The target was a STAS-like domain-containing protein from Succinivibrio sp.

Target sequence: MAHVIKTVVLPDGALASRKNAIPYRQEILQILSENSDGLVNIDLKGVKTISGSFADECIGVLVMQIGFENLIKRIKLINGSQNVVRSIADAINIRKLEMSSQI

Starting nanobody, numbered sequentially along the chain: QVQLVESGGGSVQAGGSLRLSCAASGYTISLYIMAWFRQAPGKGDERVAVINGYDGSTNYADSVKGRFTISQDNAKNTVYLQMNSLKPEDTALYYCASEFLLLPPGEYLNWGQGTQVTVSS

Folding the sequences together gives this model.
């Protein structure tokens, strides 16, 4: 297992705005660009609910930018409720299917 | 709408074989760790076999090593449990579960209803 290089803490409460997700995705990408290996934890402890839009912009888009293999090697979700994790998993799945359908 | 549906259970004599299926809908199994659990009467749940949907790696409980084989068919979005050399101790409700690859180990998101396996001596 690779070591954890940083933890990105998502905001408390109900996460709904795609616009508000962008800085967190950018922080994740910056950490990954500054470190050639290791894990980034995304801490969901304070997240009560997450919309599909926020989940997609924050995490789903990473599938397109770094690829699914790098996503599973470099990112872990911690402390999330089942509903929040499911929303994030759905967003990742949608983006992975979009990549797979391109010929 | 995520769903796991098991099939293939039944009654078999000791020494026999069965093949269980766990069909997934609403998500792609290659994003998940898929597991088979069993619950015998009066006992807690036992995780008997695990497959990583992305890289295909597997792990087995000591009680079933060498007798059970987990596998997957991504085209059918289905996970299988081949059970050989069955013993009466293998009698249980068998059910599948899925865990998202980005989660720490043991944090299952989805569970099936199960299929009964009965092994008579």
């Amino acid at each position: 297992m690779a070591h954890v290089i940083k933890t990105v803490v998502l905001p408390d409460g109900a996460l709904a705005s795609r616009k508000n997700a962008i800085p967190y995705r950018q922080e994740i990408l910056q950490i990954l660009s500054e470190n050639s290996d290791g894990l980034v934890n995304i801490d969901l402890k304070g997240v009560k609910t997450i919309s599909g839009s926020f989940a997609d912009e924050c995490i789903g888009v990473l599938v397109m930018q770094i690829g699914f293999e790098n996503l599973i090697k470099r990112i872990k979700l911690i402390n999330g409720s089942q509903n929040v994790v499911r929303s994030i998993a759905d967003a990742i799945n949608i983006r992975k299917l979009e990549m797979s359908s391109q010929i | 709408q995520v769903q796991l549906v098991e099939s293939g259970g039944g009654s078999v004599q000791a020494g026999g074989s069965l093949r269980l299926s766990c069909a997934a809908s609403g998500y792609t199994i290659s994003l998940y760790i898929m597991a088979w659990f069993r619950q015998a009467p009066g006992k807690g749940d036992e995780r008997v076999a695990v497959i990583n949907g992305y890289d295909g790696s597997t792990n087995y409980a000591d009680s079933v090593k060498g007798r059970f084989t987990i596998s997957q068919d991504n085209a059918k979005n289905t996970v299988y449990l081949q059970m050989n050399s069955l013993k009466p101790e293998d009698t249980a409700l068998y059910y599948c579960a899925s865990e998202f690859l980005l989660l720490p180990p043991g944090e299952y998101l989805n569970w099936g209803q199960g299929t009964q396996v009965t092994v008579s001596s």

All structures and effects described here were computed, and none was confirmed by experiment.

The first round changed the binder's CDR3: leucine 101 to phenylalanine, leucine 102 to methionine and leucine 109 to serine. Together these were predicted to diminish binding greatly, and the complex could not be modelled reliably. Originally, Leu101 had rested on the target's Phe68, and Leu109 on its Gln82 and Val85. Leu102 had nestled among target Leu71, Ile72, Ile75 and Leu77, pairing backbones with the strand residue Leu77. Any of these could have been disturbed.

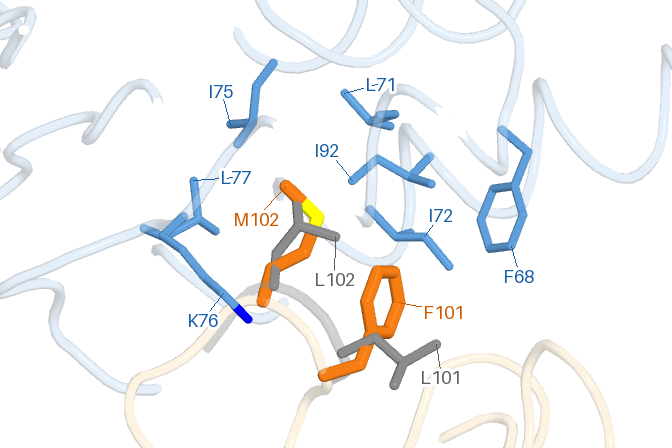
Leucine 102 to methionine and leucine 101 to phenylalanine near target Phe68, Ile72 and Leu77, with old side chains gray, new ones orange and target residues blue. The close-ups each come from a single predicted structure, whose polar contacts are dashed; the description keeps to bonds found in a majority of the models.

Next came tyrosine 54 to phenylalanine in CDR2, with phenylalanine 100 to tyrosine and leucine 109 to glutamate in CDR3. Predicted binding fell sharply, leaving no trustworthy placement. Phe100 had lain against the target's Leu77, Ala89 and Ile92, a greasy patch where a hydroxyl might lack a partner.

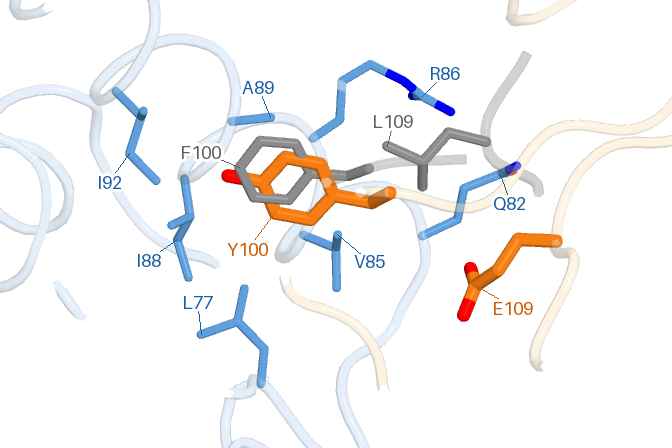
Phenylalanine 100 to tyrosine and leucine 109 to glutamate near target Leu77, Val85 and Ile92.

Round three combined serine 30 to phenylalanine in CDR1, leucine 101 to phenylalanine and leucine 109 to isoleucine. These were expected to diminish binding severely, again without a dependable structure. Ser30 had only grazed the target's Phe68 and Lys96. Both new rings were introduced near Phe68, so crowding was one possibility.

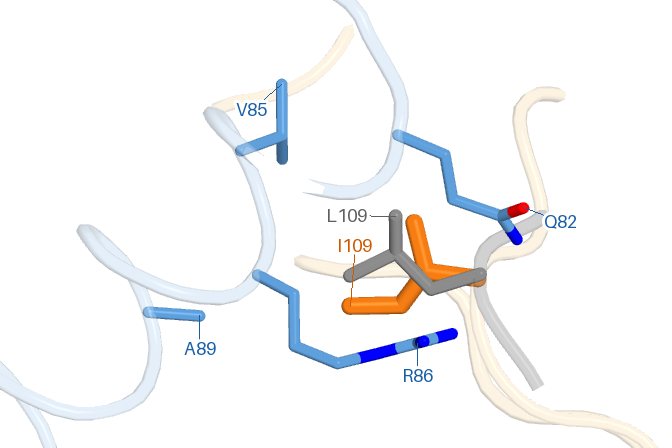
Leucine 109 to isoleucine near target Gln82 and Val85.

Glycine 26 to threonine in CDR1, leucine 101 to glutamate and leucine 102 to isoleucine followed. The prediction was much weaker binding, with the nanobody's position unresolved. Gly26 had made no lasting contact. A charge beside the target's Phe68, or earlier side-chain branching at binder position 102, may have fitted that hydrophobic surface poorly.

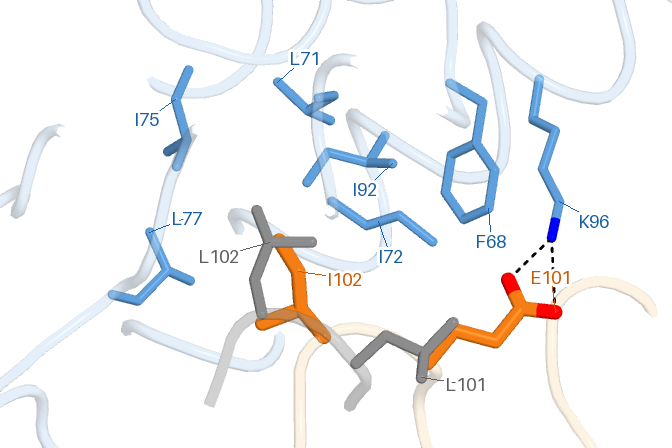
Leucine 102 to isoleucine and leucine 101 to glutamate near target Phe68, Ile72 and Leu77.

Round five tried tyrosine 32 to phenylalanine in CDR1, with leucine 101 and leucine 109 each to isoleucine. Predicted binding was essentially unchanged, so the starting design remained the running best. Phe32 skimmed the target's Ala89 as tyrosine had. Ile101 traded target Phe68 and a backbone hydrogen bond to Lys76 for contact with Ile72. Ile109 left Val85 but made backbone hydrogen bonds to Gln82 and Arg86, so gains and losses may have cancelled.

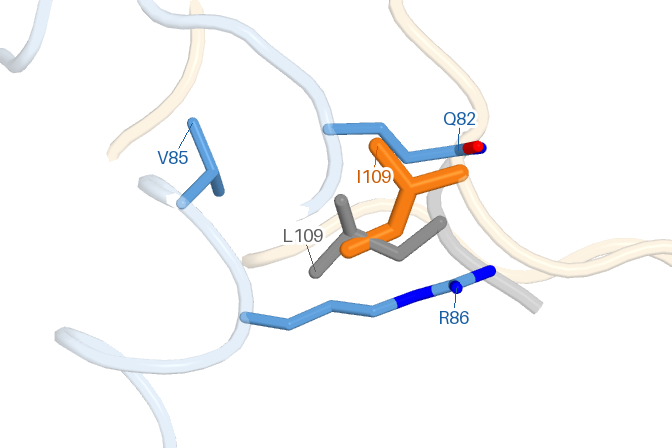
Leucine 109 to isoleucine near target Gln82, Val85 and Arg86.

Round six paired glycine 26 to glutamate with leucine 109 to glutamine. The pair was predicted to boost binding greatly and became the running best. Glu26 formed a salt bridge with the target's Arg86. Gln109 kept leucine's contacts with target Gln82 and Val85, while hydrogen bonding to the Gly80 backbone and, through its own backbone, to Gln82. Glutamine can supply both packing and a polar tip, which plausibly suited this junction of loop and helix, though either substitution could have driven the gain.

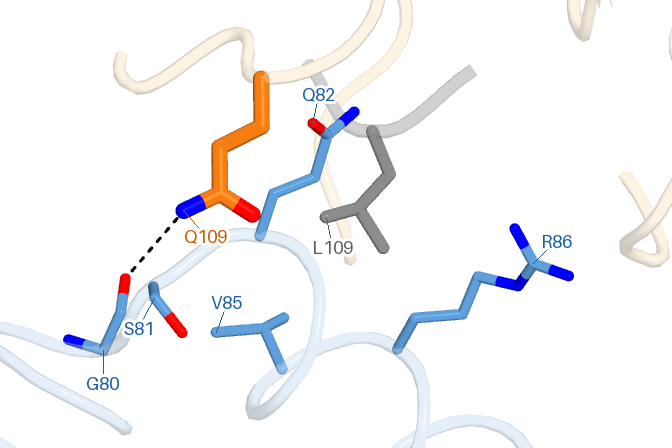
Leucine 109 to glutamine near target Gly80, Gln82 and Val85.

Onto that design went tyrosine 32 to phenylalanine, tyrosine 54 to phenylalanine and, in CDR3, asparagine 110 to phenylalanine. Modelled binding diminished. Phe54 still touched the target's Phe68, Glu69 and Ile72 but lacked tyrosine's hydrogen bond to Glu69. Phe110 exchanged a hydrogen bond to target Gln82 for contact with Arg86, Phe32 drifted from Ala89, and Gln109 lost Gly80 and Val85. A new bond from binder Ser30 to target Lys96 apparently did not compensate.

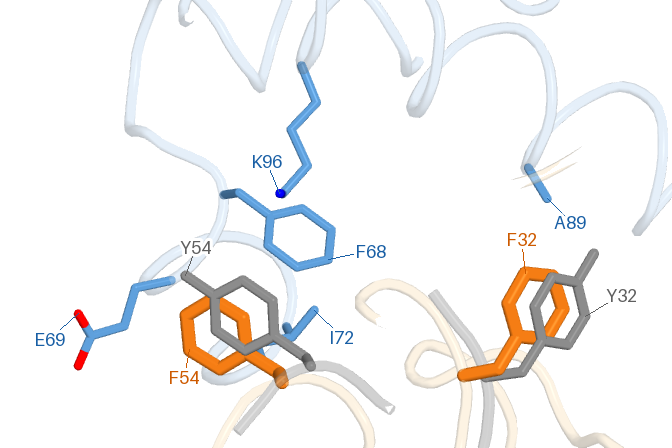
Tyrosines 54 and 32 to phenylalanine near target Phe68, Glu69 and Ala89.

Round eight made tyrosine 54 to histidine, plus proline 104 to tyrosine and proline 105 to aspartate in CDR3. This set was predicted to diminish binding. His54 kept the hydrogen bond to the target's Glu69 but no longer reached Lys96. Tyr104, like proline, only brushed target Lys76, and position 105 stayed unengaged. Removing the prolines may have loosened the loop for little return.

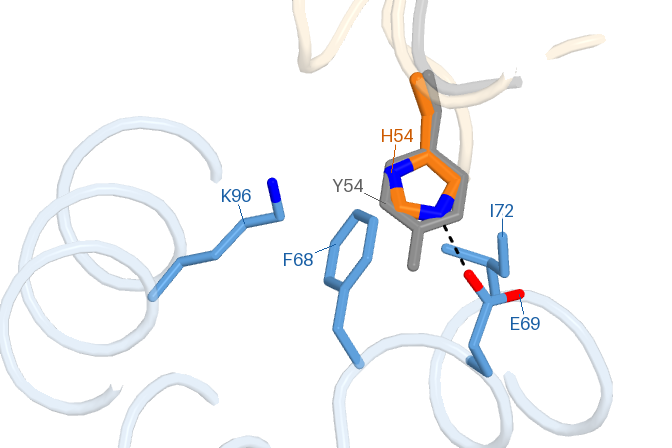
Tyrosine 54 to histidine near target Phe68, Glu69, Ile72 and Lys96.

With glycine 53 to threonine in CDR2, phenylalanine 100 to tyrosine and glutamine 109 to glutamate, expected binding also declined. Position 53 remained out of contact, and Tyr100 retained phenylalanine's partners. Glu109 lost its packing and the bond to the target's Gly80, consistent with a carboxylate's inability to donate a hydrogen bond. Elsewhere, binder Tyr27 met target Arg86, while Leu102 lost Ile75.

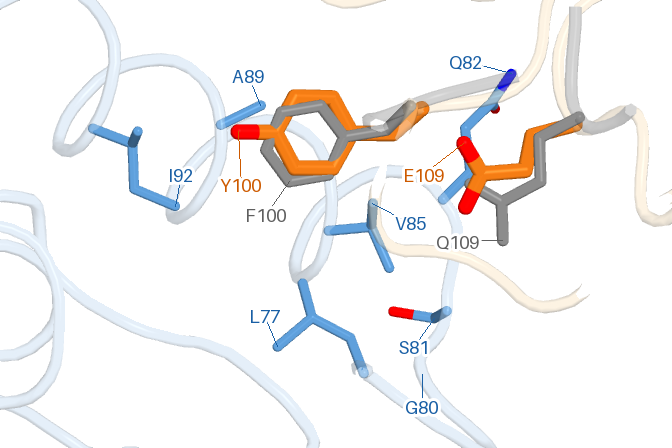
Phenylalanine 100 to tyrosine and glutamine 109 to glutamate near target Leu77, Gly80 and Val85.

Round ten took just tyrosine 54 to histidine and proline 104 to tyrosine, which were computed to diminish binding. His54 behaved as before, while Tyr104 settled against the target's Lys76 and Ile78 and paired backbones with Leu77. However, the binder's Leu101 lost Phe68, Leu102 lost its packing against Leu77, and Gln109 lost Gly80, suggesting that the loop had shifted at a cost.

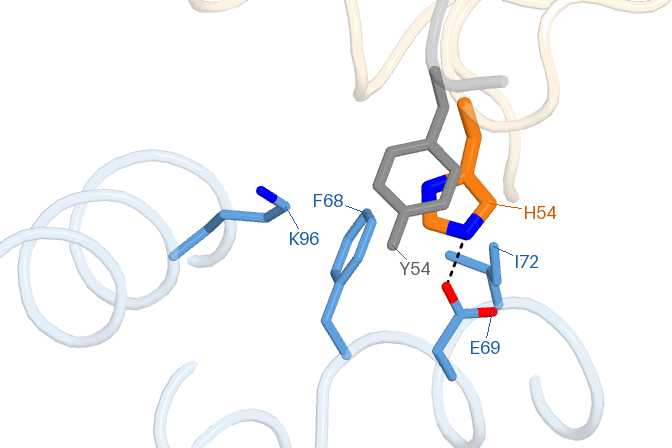
Tyrosine 54 to histidine beside target Phe68, Glu69 and Ile72.

Leucine 31 to methionine in CDR1 and tyrosine 54 to tryptophan came next, and predicted binding dropped. Met31 added the target's Ile92 to leucine's partners, Phe68, Asn93 and Lys96. Trp54 lost Glu69, however, and Gln109 no longer lay against target Gln82 and Val85. The larger side chains may have nudged the binder out of position.

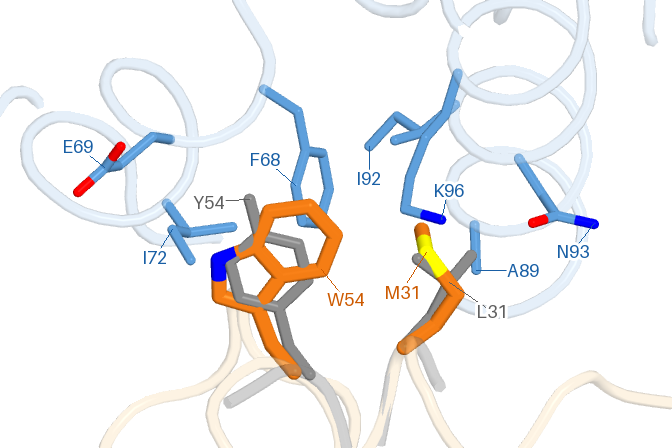
Leucine 31 to methionine and tyrosine 54 to tryptophan near target Phe68, Glu69 and Asn93.

Round twelve introduced leucine 31 to isoleucine, with glutamate 99 to lysine and proline 105 to aspartate in CDR3. They were predicted to boost binding, and all were carried into the new running best. Ile31 kept leucine's partners and added the target's Ala89, perhaps fitting the helix more closely. Positions 99 and 105 made no steady contact before or after, and Leu101 lost its backbone bond to target Lys76, so contacts explained the gain only partly.

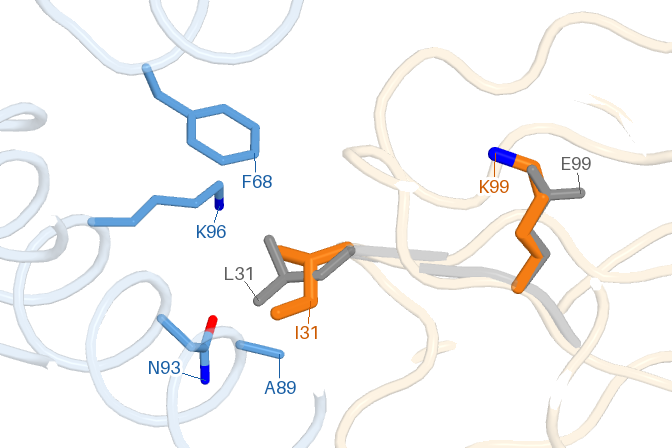
Leucine 31 to isoleucine and glutamate 99 to lysine, with target Phe68, Ala89, Asn93 and Lys96.

Tyrosine 32 to glutamate, phenylalanine 100 to tyrosine and, also in CDR3, leucine 103 to arginine were then combined. A steep loss of binding was predicted, and no credible arrangement emerged. Tyr32 had been peripheral, but Phe100 and Leu103 had both covered the target's Leu77 and Val85, which probably accommodated polar groups badly.

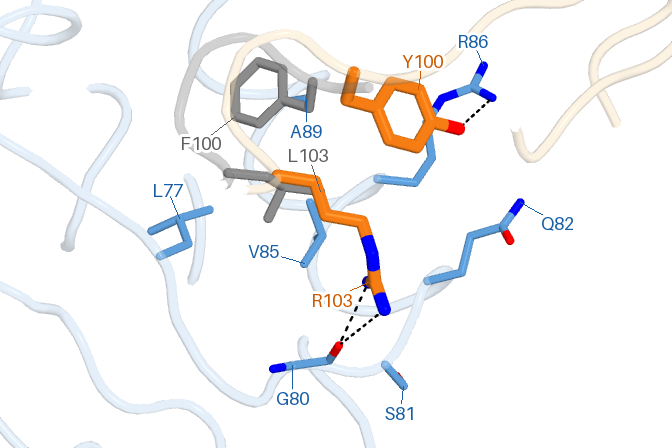
Phenylalanine 100 to tyrosine and leucine 103 to arginine near target Leu77, Val85 and Ala89.

Round fourteen changed glutamine 109 to asparagine and asparagine 110 to leucine. These were expected to diminish binding greatly. Asn109 retained only its backbone bond to the target's Gln82, seemingly too short to reach Gly80 or Val85. Leu110 gave up asparagine's hydrogen bond to Gln82.

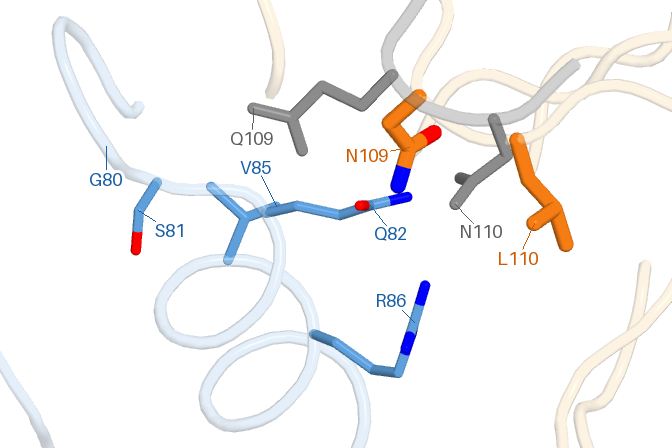
Glutamine 109 to asparagine and asparagine 110 to leucine near target Gly80, Gln82 and Val85.

Threonine 28 to glutamine in CDR1, together with leucine 101 to glutamine, lowered predicted binding. Position 28 only grazed the target's Asn93 either way. Gln101 kept target Ile72 but lost Phe68, while the binder's Tyr54 lost its bond to Glu69 and Leu103 left Leu77. The more polar residue at 101 may have unsettled its neighbours.

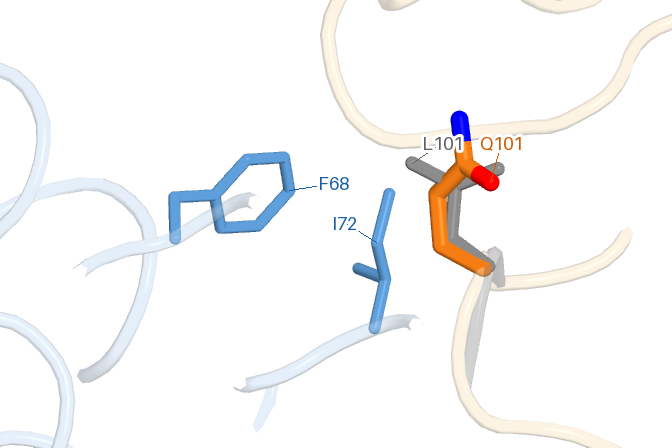
Leucine 101 to glutamine near target Phe68 and Ile72.

Round sixteen combined tyrosine 54 to histidine, proline 104 to tyrosine and asparagine 110 to glycine. The combination was predicted to boost binding and became the running best. His54 preserved the bond to the target's Glu69. Tyr104 now lay against target Met1, Leu39 and Lys76 and hydrogen bonded to the Ile72 backbone. Binder Asp105 formed a salt bridge with Lys76, and Tyr32 closed onto Ala89. These gains apparently outweighed losing Asn110's bond to Gln82, Glu26's backbone bond to Arg86 and Leu101's packing. Since the substitutions at 54 and 104 had accompanied losses earlier, context seemed to matter, perhaps through glycine's flexibility or the inherited Ile31 and Lys99.

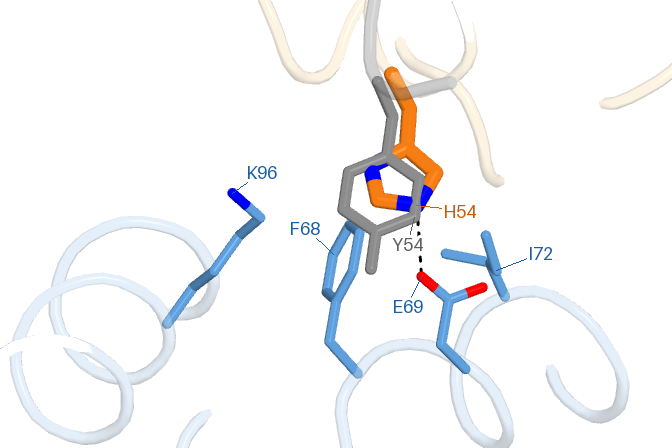
Tyrosine 54 to histidine with target Phe68, Glu69, Ile72 and Lys96.

Glutamate 26 to glycine, histidine 54 to phenylalanine and glycine 110 to asparagine followed, and were computed to diminish binding sharply. Phe54 reached the target's Lys96 but lost Glu69. Binder Tyr32 lost Ala89, and Tyr104 its bond to Ile72. Glu26 had by then only skimmed target Arg86, and Asn110 did not regain Gln82, so contacts revealed little about those reversions.

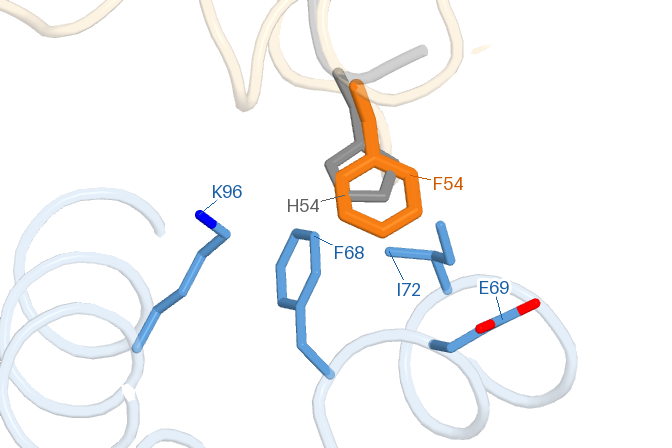
Histidine 54 to phenylalanine near target Phe68, Glu69, Ile72 and Lys96.

Round eighteen tried isoleucine 31 to valine, phenylalanine 100 to tyrosine and leucine 102 to lysine. Predicted binding fell steeply, and the complex could not be placed with confidence. Valine shortened a well-seated side chain, while lysine put a charge where Leu102 had met the target's Leu71, Ile72, Ile75 and Leu77, probably a costly place to bury one.

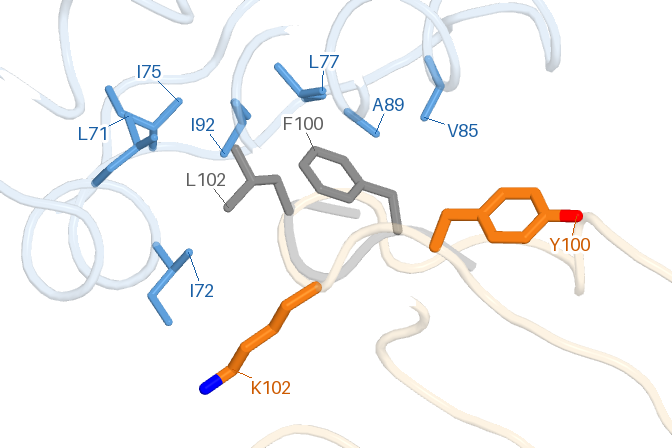
Leucine 102 to lysine and phenylalanine 100 to tyrosine near target Leu71, Ile75, Leu77 and Ile92.

The best design overall came from round sixteen and was predicted to bind far better than the start. It carried Glu26, Ile31, His54, Lys99, Tyr104, Asp105, Gln109 and Gly110.

Final sequence: QVQLVESGGGSVQAGGSLRLSCAASEYTISIYIMAWFRQAPGKGDERVAVINGHDGSTNYADSVKGRFTISQDNAKNTVYLQMNSLKPEDTALYYCASKFLLLYDGEYQGWGQGTQVTVSS

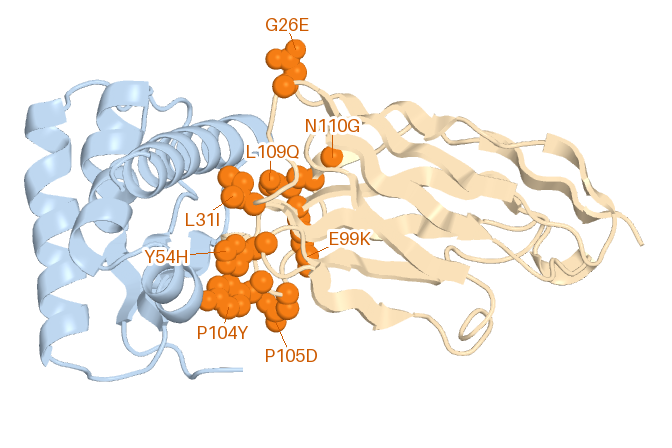
The whole final complex, with the target pale blue, the binder pale orange and side chains that differ from the start as orange spheres.

For this target, the predictions favored a hydrophobic centre: binder Phe100, Leu102 and Leu103 covering the surface from target Leu71, Ile72, Ile75 and Leu77 to Val85, Ala89 and Ile92, with Leu102 also pairing backbones with Leu77. Beside it, they favored an aliphatic residue at binder position 31, against target Phe68 and Ala89, and a ring at 54 that could hydrogen bond to Glu69. At the edges, they favored Gln109 reaching target Gly80 and Gln82 and, in the setting that included Gly110, Tyr104 and Asp105 engaging Lys76. Glu26 arrived with the large early gain, although its salt bridge did not persist.

The predictions argued against replacing Leu102, adding polarity at binder positions 100, 101 or 103, using phenylalanine or tryptophan at 54, and shortening or charging Gln109. Because substitutions always came in groups, these preferences remained inferences from combinations.